The target is the circadian clock protein KaiB.

Target sequence: MKQQDLNSEKKPKEKQKKSDKDKWILRLYVAGQTPKAVTAFDNLTKICEDQLKGKYAIEVIDLMKNPQLGAADQIFALPTLVRKLPVPVRKIIGDLSNTERVLIGLDLRPAE

Starting antibody Fv, numbered sequentially along each chain: VH: EVQLQQSGPVLVKPGASVKISCKASGYTSTDDFMHWVRQSNGKSLEWIGRIDIENGKPSYKHNFKDKASLTVDKSSSTAYMELHSLTSEDSAVYYCARGAFEYWGQGTTLTVSS VL: QAVVTQESALTTSPGETVTLTCRSSTGAVGNKHIVNWVQEKPDHLFTGLIAGTDNRLPGVPARFSGSLIGDKAALTITGAQTEDEAIYFCALLYVGVWVFGGGTKLTVL

Co-folded model of the target and the binder:
């Protein structure tokens, strides 16, 4: 037995939302404070402060503490940067030492 | 049991260079940093720099870039810091420390006497 | 150039809970930083306590915990013991540079 709501009111235009959705959400997956992890963190914070000041949040996820957290983003190499927002999701593996490649991979610079 | 053993105290004149060693035992991973830190006046800690033990690549706090040279010899598990052009202001206790500062050497007292 | 500020001294008693704080001159301490805590006992005996804000290092007693409180990093000792009398440093990594705080001398009476 199914019920349908055939005369739904026209939805009012939702009031303007100003939300965290304008922020970039970046996750950096690491295993402890290895040289690659620390280098990736340093390079990420430099890029974000230069390009996204005031418009980003970084979430460092240490898989040494909780290995299961990597499954949500299908993490198989460390360190890995994942841009969750804005969509589409982007992943960059490694210590982020090639600044131009990172800027391109994050859609902060055109590929050509 | 990680232990970091540093070379003994050094007394030198202004203008000299010295090389301080830090030998690691009980820990075999080279996927780590060795940091160098100094303590002046018995309380202040200053980070000098770090070296990636695996690839030997150093990085320095800017004001130590011309003062310190960091190297590592993986075969002997020993890190080195050379300090150049010493002045009395460089008198301090110098420490090596691993990774997240979890293990520290015993310190090397450097006295630069005018 | 960042300055990292800690309380210069705190006094507590055995069994009490005490919280040490770590503030940066460059703004709120948070996910732009790696925060490590180090203990110095007499005769320059340094050991690490906390890595990455809240990760207790191996061998560190469970009474030590790390957190972020407001715009500062914090080290909390729940049920302080007389052997906890020491100097405690925070170290902040920001954009490739580690900066140590001035250290907090904790007295346990």
């Amino acid at each position: 037995m199914k019920q349908q709501d055939l005369n739904s009111e026209k939805k009012p235009k939702e009031k303007q939302k100003k939300s965290d959705k304008d922020k970039w959400i970046l996750r950096l997956y690491v295993a402890g404070q290895t040289p690659k992890a620390v280098t990736a963190f340093d390079n990420l914070t430099k890029i974000c402060e230069d390009q996204l000041k005031g418009k980003y949040a970084i979430e460092v996820i240490d898989l040494m503490k909780n290995p299961q957290l990597g499954a949500a983003d299908q993490i198989f190499a460390l360190p890995t940067l994942v841009r969750k927002l804005p969509v589409p999701v982007r992943k960059i593996i490694g210590d982020l030492s090639n600044t131009e490649r990172v800027l391109i991979g994050l859609d902060l610079r055109p590929a050509e | 049991e990680v232990q970091l053993q540093q070379s003994g105290p050094v007394l030198v004149k202004p203008g000299a260079s010295v090389k301080i060693s830090c030998k690691a035992s009980g820990y075999t991973s080279t996927d780590d940093f060795m940091h160098w830190v100094r303590q002046s006046n018995g309380k202040s800690l200053e980070w000098i720099g770090r070296i990636d033990i695996e690839n030997g690549k150093p990085s320095y706090k800017h004001n130590f870039k011309d003062k310190a040279s960091l190297t590592v010899d993986k075969s002997s598990s020993t890190a080195y810091m050379e300090l150049h052009s010493l002045t009395s202001e460089d008198s301090a206790v110098y420490y090596c420390a691993r990774g997240a500062f979890e293990y520290w050497g015993q310190g090397t007292t450097l006295t630069v006497s005018s | 150039q960042a300055v990292v500020t800690q309380e210069s001294a705190l006094t507590t008693s055995p069994g009490e809970t005490v919280t040490l704080t770590c503030r940066s001159s460059t703004g709120a301490v948070g996910n732009k930083h790696i925060v490590n805590w180090v203990q110095e006992k007499p005769d320059h005996l340094f050991t690490g306590l906390i890595a990455g804000t809240d990760n207790r290092l191996p061998g560190v007693p469970a009474r030590f915990s790390g957190s972020l409180i407001g715009d500062k990093a914090a080290l909390t000792i729940t049920g302080a013991q007389t052997e906890d009398e020491a100097i405690y440093f925070c170290a902040l990594l920001y954009v490739g540079v580690w900066v140590f705080g001035g250290g907090t001398k904790l007295t346990v009476l």

The structures and binding effects described here may be plausible, but all are computed rather than measured.

## Variant 1: VH position 52

VH D52, in CDR-H2, packs against P35 in a KaiB helix. What does D52->I do?

Result: Predicted affinity increases, and this variant becomes the parent sequence, the base for further mutations. Isoleucine keeps the same partner, and its hydrocarbon side chain probably suits the nonpolar proline ring better than a carboxylate.

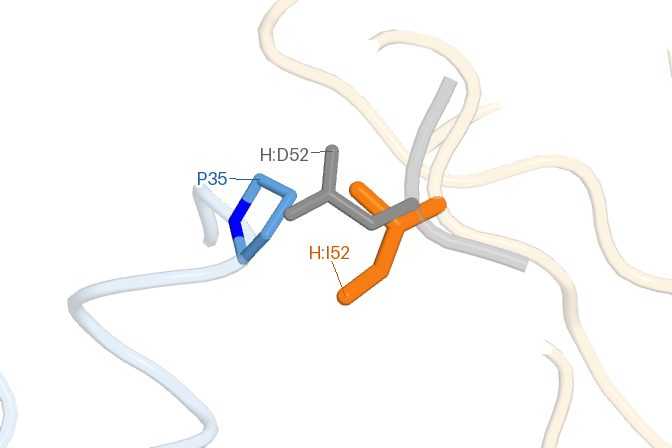
VH D52->I beside KaiB P35, with the old side chain gray, the new one orange and target residues blue. Dashes in these pictures mark polar contacts in a single prediction; some don't hold up in repeat predictions, and the text doesn't count them.

## Variant 2: VH position 32

VH D32, in CDR-H1, only grazes KaiB P35. How does D32->V fare?

Result: The mutation is predicted to be neutral and is not kept. Valine remains just as peripheral, while neighboring VH D31 loses contact with KaiB T34.

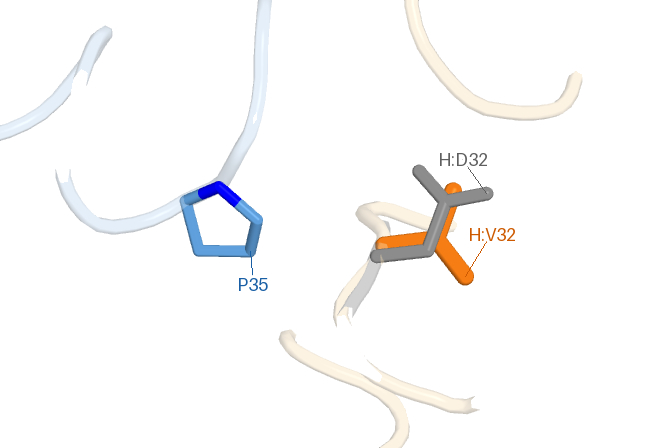
VH D32->V near KaiB P35.

## Variant 3: VH position 52

VH I52 rests against KaiB P35. What happens with I52->N?

Result: Predicted affinity decreases, so isoleucine stays. Asparagine still reaches P35, which suggests that removing the original charge is not enough and that a nonpolar surface matters.

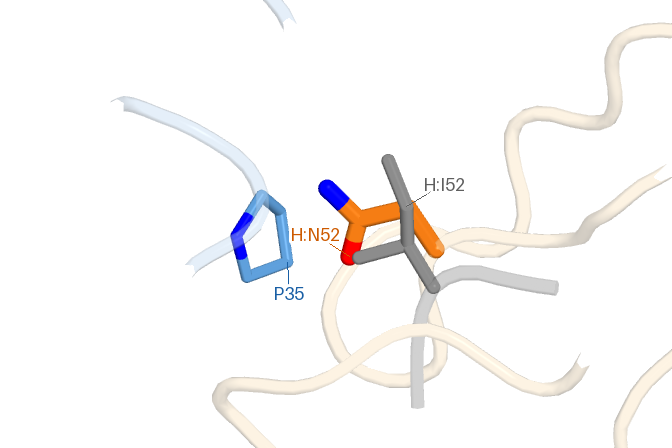
VH I52->N next to KaiB P35.

## Variant 4: VL position 96

VL G96, in CDR-L3, hydrogen-bonds through its backbone to KaiB D42. What is the effect of G96->P?

Result: It is predicted to be deleterious and is dropped. Proline makes no lasting target contact, and VL N31 slips off KaiB I58, although VL V95 gains KaiB F41 and D42. Proline has no backbone NH to donate, a likely reason for the loss.

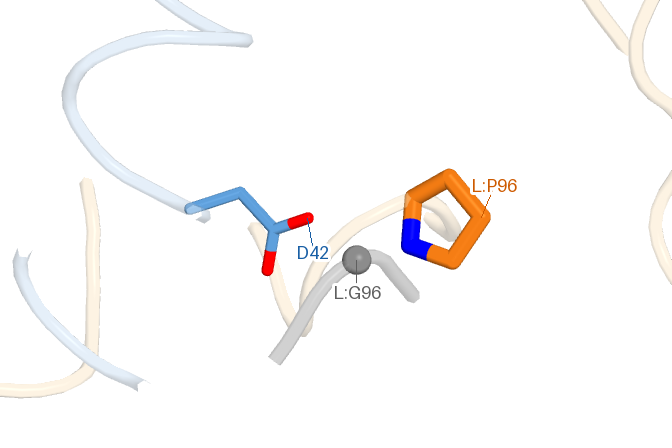
VL G96->P with KaiB D42.

## Variant 5: VL position 54

VL D54, in CDR-L2, forms a salt bridge and a backbone hydrogen bond with K65 in a KaiB loop. What does D54->E change?

Result: Predicted affinity holds steady, and the parent sequence stands. Glutamate has no stable target contact, so the links to K65 appear to contribute little.

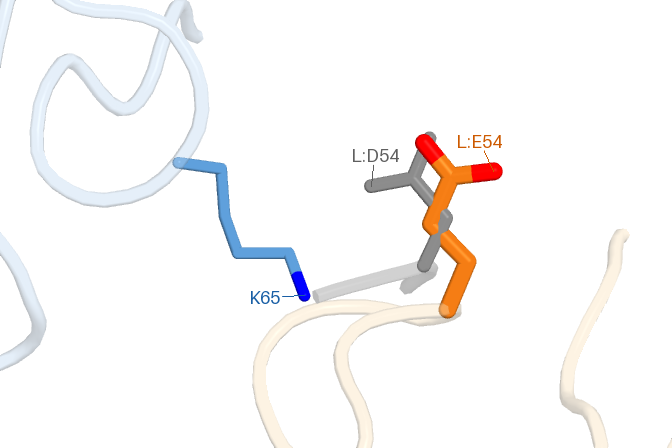
VL D54->E near KaiB K65.

## Variant 6: VL position 31

VL N31, in CDR-L1, lies against I58 in a KaiB strand. How does N31->F fare?

Result: The mutation is predicted to be beneficial and joins the parent sequence. Phenylalanine spreads across KaiB Y56, A57 and I58, probably burying more of this largely nonpolar stretch.

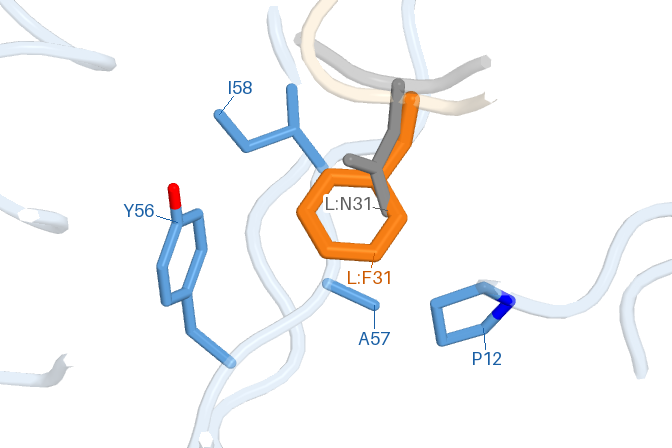
VL N31->F beside KaiB Y56, A57 and I58.

## Variant 7: VL position 54

In the current parent sequence, VL D54 has a backbone hydrogen bond with KaiB K65. What follows from D54->Y?

Result: Predicted affinity is essentially unchanged, so aspartate remains. Tyrosine finds no consistent partner, and VL R56 comes near the similarly charged K65. This position seems tolerant.

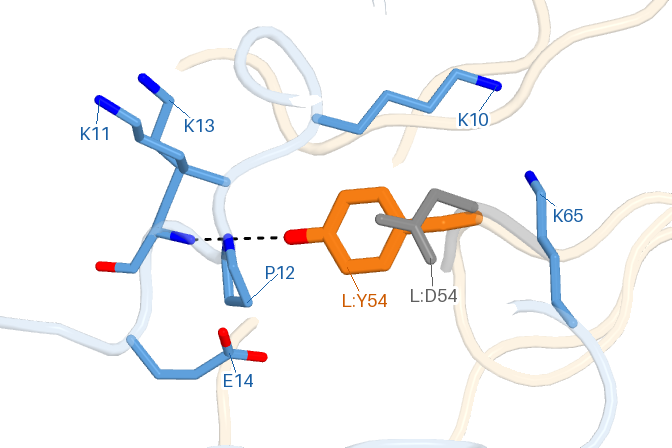
VL D54->Y with KaiB K65 and residues K10 to E14.

## Variant 8: VH position 32

VH D32 has only a glancing contact with KaiB P35. What does D32->N do?

Result: It is predicted to be neutral and is set aside. Asparagine also just brushes P35, so charge seems unimportant at this edge of the interface.

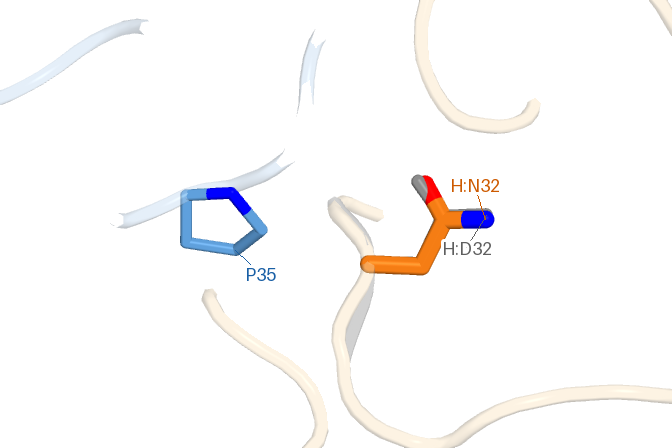
VH D32->N near KaiB P35.

## Variant 9: VL position 31

VL F31 covers KaiB Y56, A57 and I58. What happens with F31->S?

Result: Predicted affinity decreases, and phenylalanine stays. Serine retains only I58, touching it and hydrogen-bonding to its backbone. Elsewhere, VH R50 gains a salt bridge to KaiB D42, and VL K32 leaves KaiB E49. The polar gains apparently cannot replace the ring's broad packing.

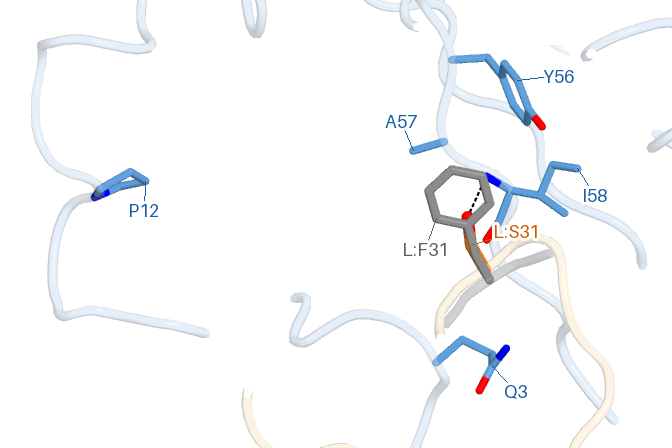
VL F31->S beside KaiB Y56, A57 and I58.

## Variant 10: VL position 34

VL I34, in CDR-L1, packs against F41 in a KaiB helix. What is the effect of I34->F?

Result: Predicted affinity decreases sharply, and the variant is discarded. The ring reaches KaiB V38, F41 and V60, but the binding pose shifts. Despite new hydrogen bonds to KaiB I58 and D62, VL F31 loses its packing on Y56 and I58. Phenylalanine may be too bulky here.

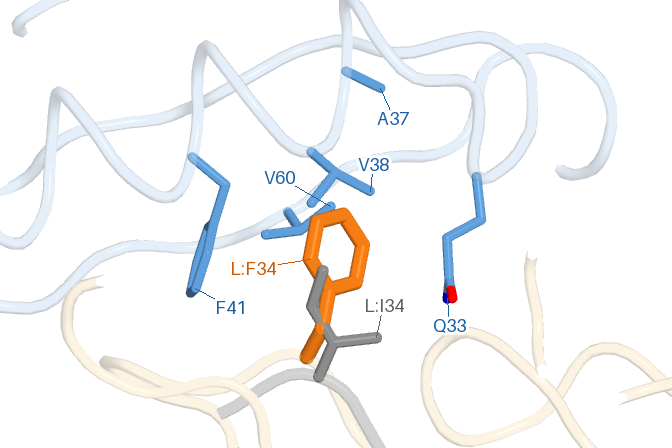
VL I34->F among KaiB Q33, A37, V38, F41 and V60.

## Variant 11: VL position 55

VL N55, in CDR-L2, leans on KaiB K65. How does N55->S fare?

Result: No real change in affinity is predicted, and asparagine is retained. Serine only skims KaiB D62 and K65, again suggesting that contact with K65 matters little.

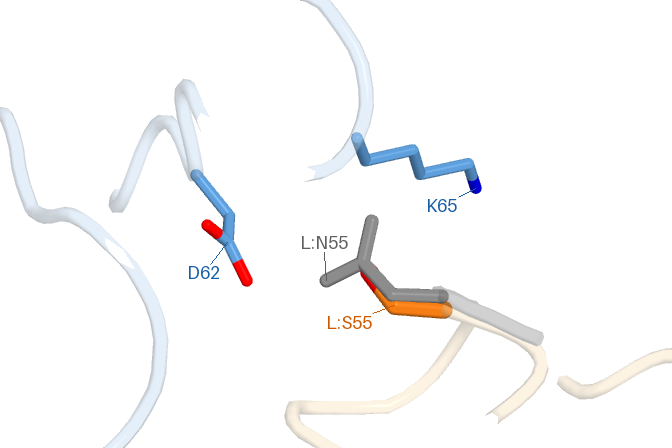
VL N55->S near KaiB D62 and K65.

## Variant 12: VH position 99

VH G99, in CDR-H3, makes faint contact with KaiB Q33. What does G99->D do?

Result: The mutation is predicted to be strongly deleterious, so glycine stays. Aspartate presses against KaiB P35, the pose moves, and VH D31 loses KaiB T34. There may be little room for a side chain, particularly a charged one beside proline.

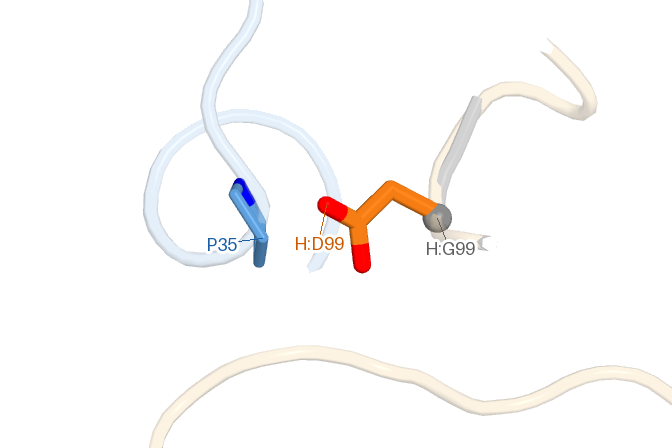
VH G99->D near KaiB P35, with the old binder laid onto the new pose.

## Variant 13: VL position 31

VL F31 lies across KaiB Y56, A57 and I58. What follows from F31->W?

Result: Predicted affinity decreases, leaving the parent sequence as it is. Tryptophan packs only against Y56. Its larger ring system probably fits the strand less well, so aromatic character alone is insufficient.

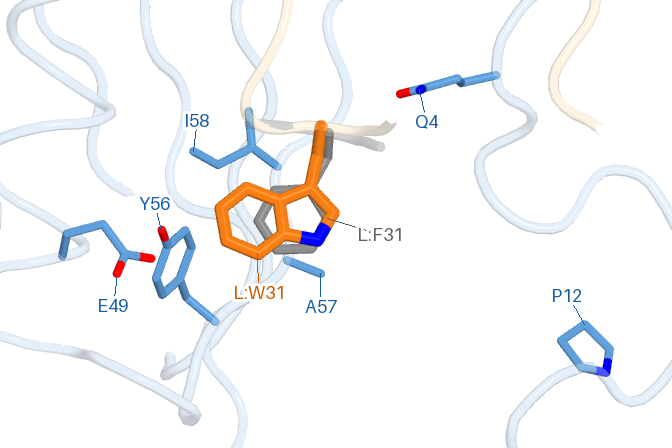
VL F31->W with KaiB E49, Y56, A57 and I58.

## Variant 14: VL position 52

VL G52, in CDR-L2, is only just in contact with KaiB Q33. What happens with G52->I?

Result: Predicted affinity increases, and the mutation enters the parent sequence. Isoleucine packs against KaiB Q33, V60 and D62, plausibly filling space that glycine leaves empty.

The pose also shifts. VH R50 gains a salt bridge to KaiB D42, VL N55 hydrogen-bonds to KaiB D62, and VH D31 leaves KaiB T34. VL F31 trades packing on KaiB Y56 and I58 for a backbone-to-backbone hydrogen bond with I58.

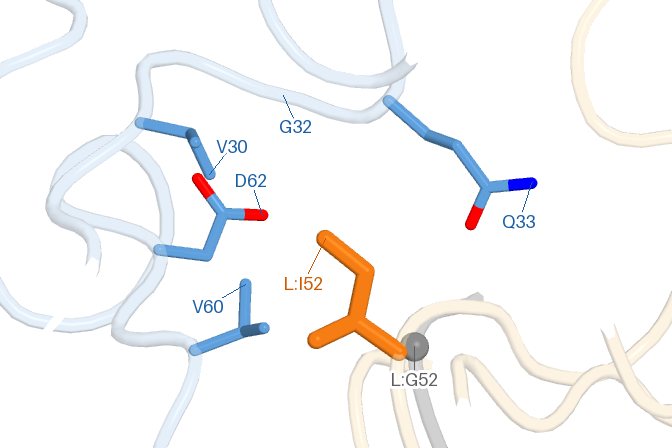
VL G52->I among KaiB V30, G32, Q33, V60 and D62.

## Variant 15: VL position 34

VL I34 sits against KaiB F41. What does I34->A change?

Result: A large decrease in affinity is predicted, and isoleucine is kept. Alanine still touches F41, but the pose shifts, breaking the salt bridge from VH R50 to KaiB D42 and the backbone bond from VL F31 to KaiB I58. A methyl group is probably too small to hold the arrangement.

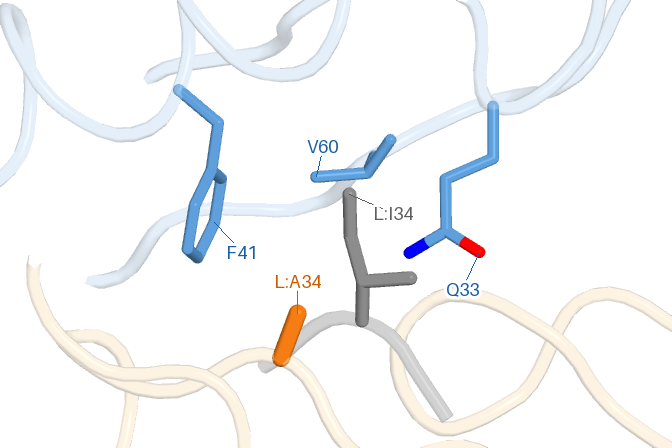
VL I34->A with KaiB Q33, F41 and V60.

## Variant 16: VL position 34

VL I34 has KaiB F41 as its packing partner. How does I34->R fare?

Result: It is predicted to be highly deleterious and is not adopted. Arginine lies against KaiB V38 and F41, and the same salt bridge and backbone bond are lost as with alanine. A long, charged side chain likely suits this hydrophobic patch poorly.

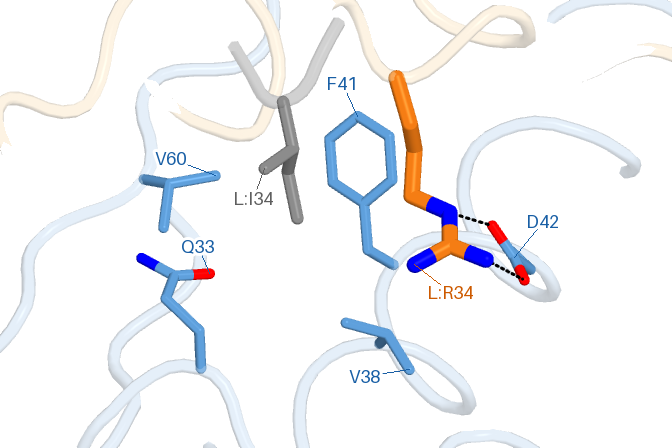
VL I34->R among KaiB Q33, V38, F41, D42 and V60.

## The resulting design

The best design is variant 14, which carries VH D52->I / VL N31->F / VL G52->I. Its predicted affinity is far higher than that of the starting antibody, and its interface is modelled with confidence.

Final sequence: VH: EVQLQQSGPVLVKPGASVKISCKASGYTSTDDFMHWVRQSNGKSLEWIGRIIIENGKPSYKHNFKDKASLTVDKSSSTAYMELHSLTSEDSAVYYCARGAFEYWGQGTTLTVSS VL: QAVVTQESALTTSPGETVTLTCRSSTGAVGFKHIVNWVQEKPDHLFTGLIAITDNRLPGVPARFSGSLIGDKAALTITGAQTEDEAIYFCALLYVGVWVFGGGTKLTVL

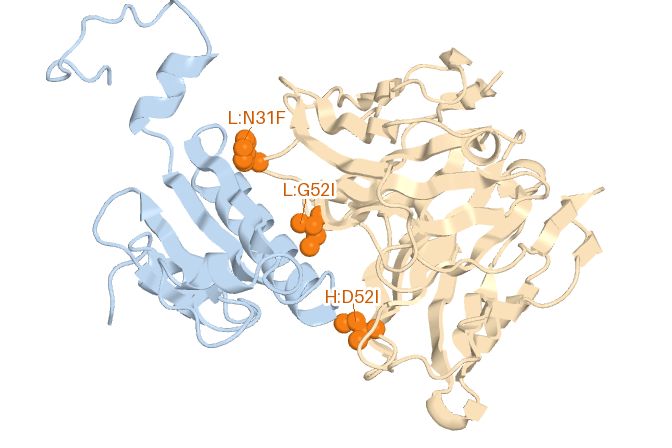
The whole final complex, with KaiB pale blue, the antibody pale orange and the side chains that differ from the start as orange spheres.

## What does KaiB want from a binder?

The predictions favor well-fitted nonpolar side chains: isoleucine at VH 52 against KaiB P35, phenylalanine at VL 31 along the Y56 to I58 strand, and isoleucine at VL 52 against KaiB Q33, V60 and D62. VL 34, facing KaiB F41, is especially selective, with isoleucine far ahead of the smaller, aromatic and charged replacements tried.

Polar contacts accompany this packing in the model. KaiB D42 pairs with VH R50 and the backbone of VL G96, while KaiB Q33 and E49 hydrogen-bond to VL N36 and Y94, respectively. Of these antibody residues, only G96 is tested. The mutations tried at VH 32, VL 54 and VL 55 make little predicted difference.

The predictions argue against polar residues at VH 52, serine or tryptophan at VL 31, and replacing the glycines at VL 96 and VH 99 with proline and aspartate, respectively. They favor matching each side chain's size and chemistry to its site over simply touching more of KaiB.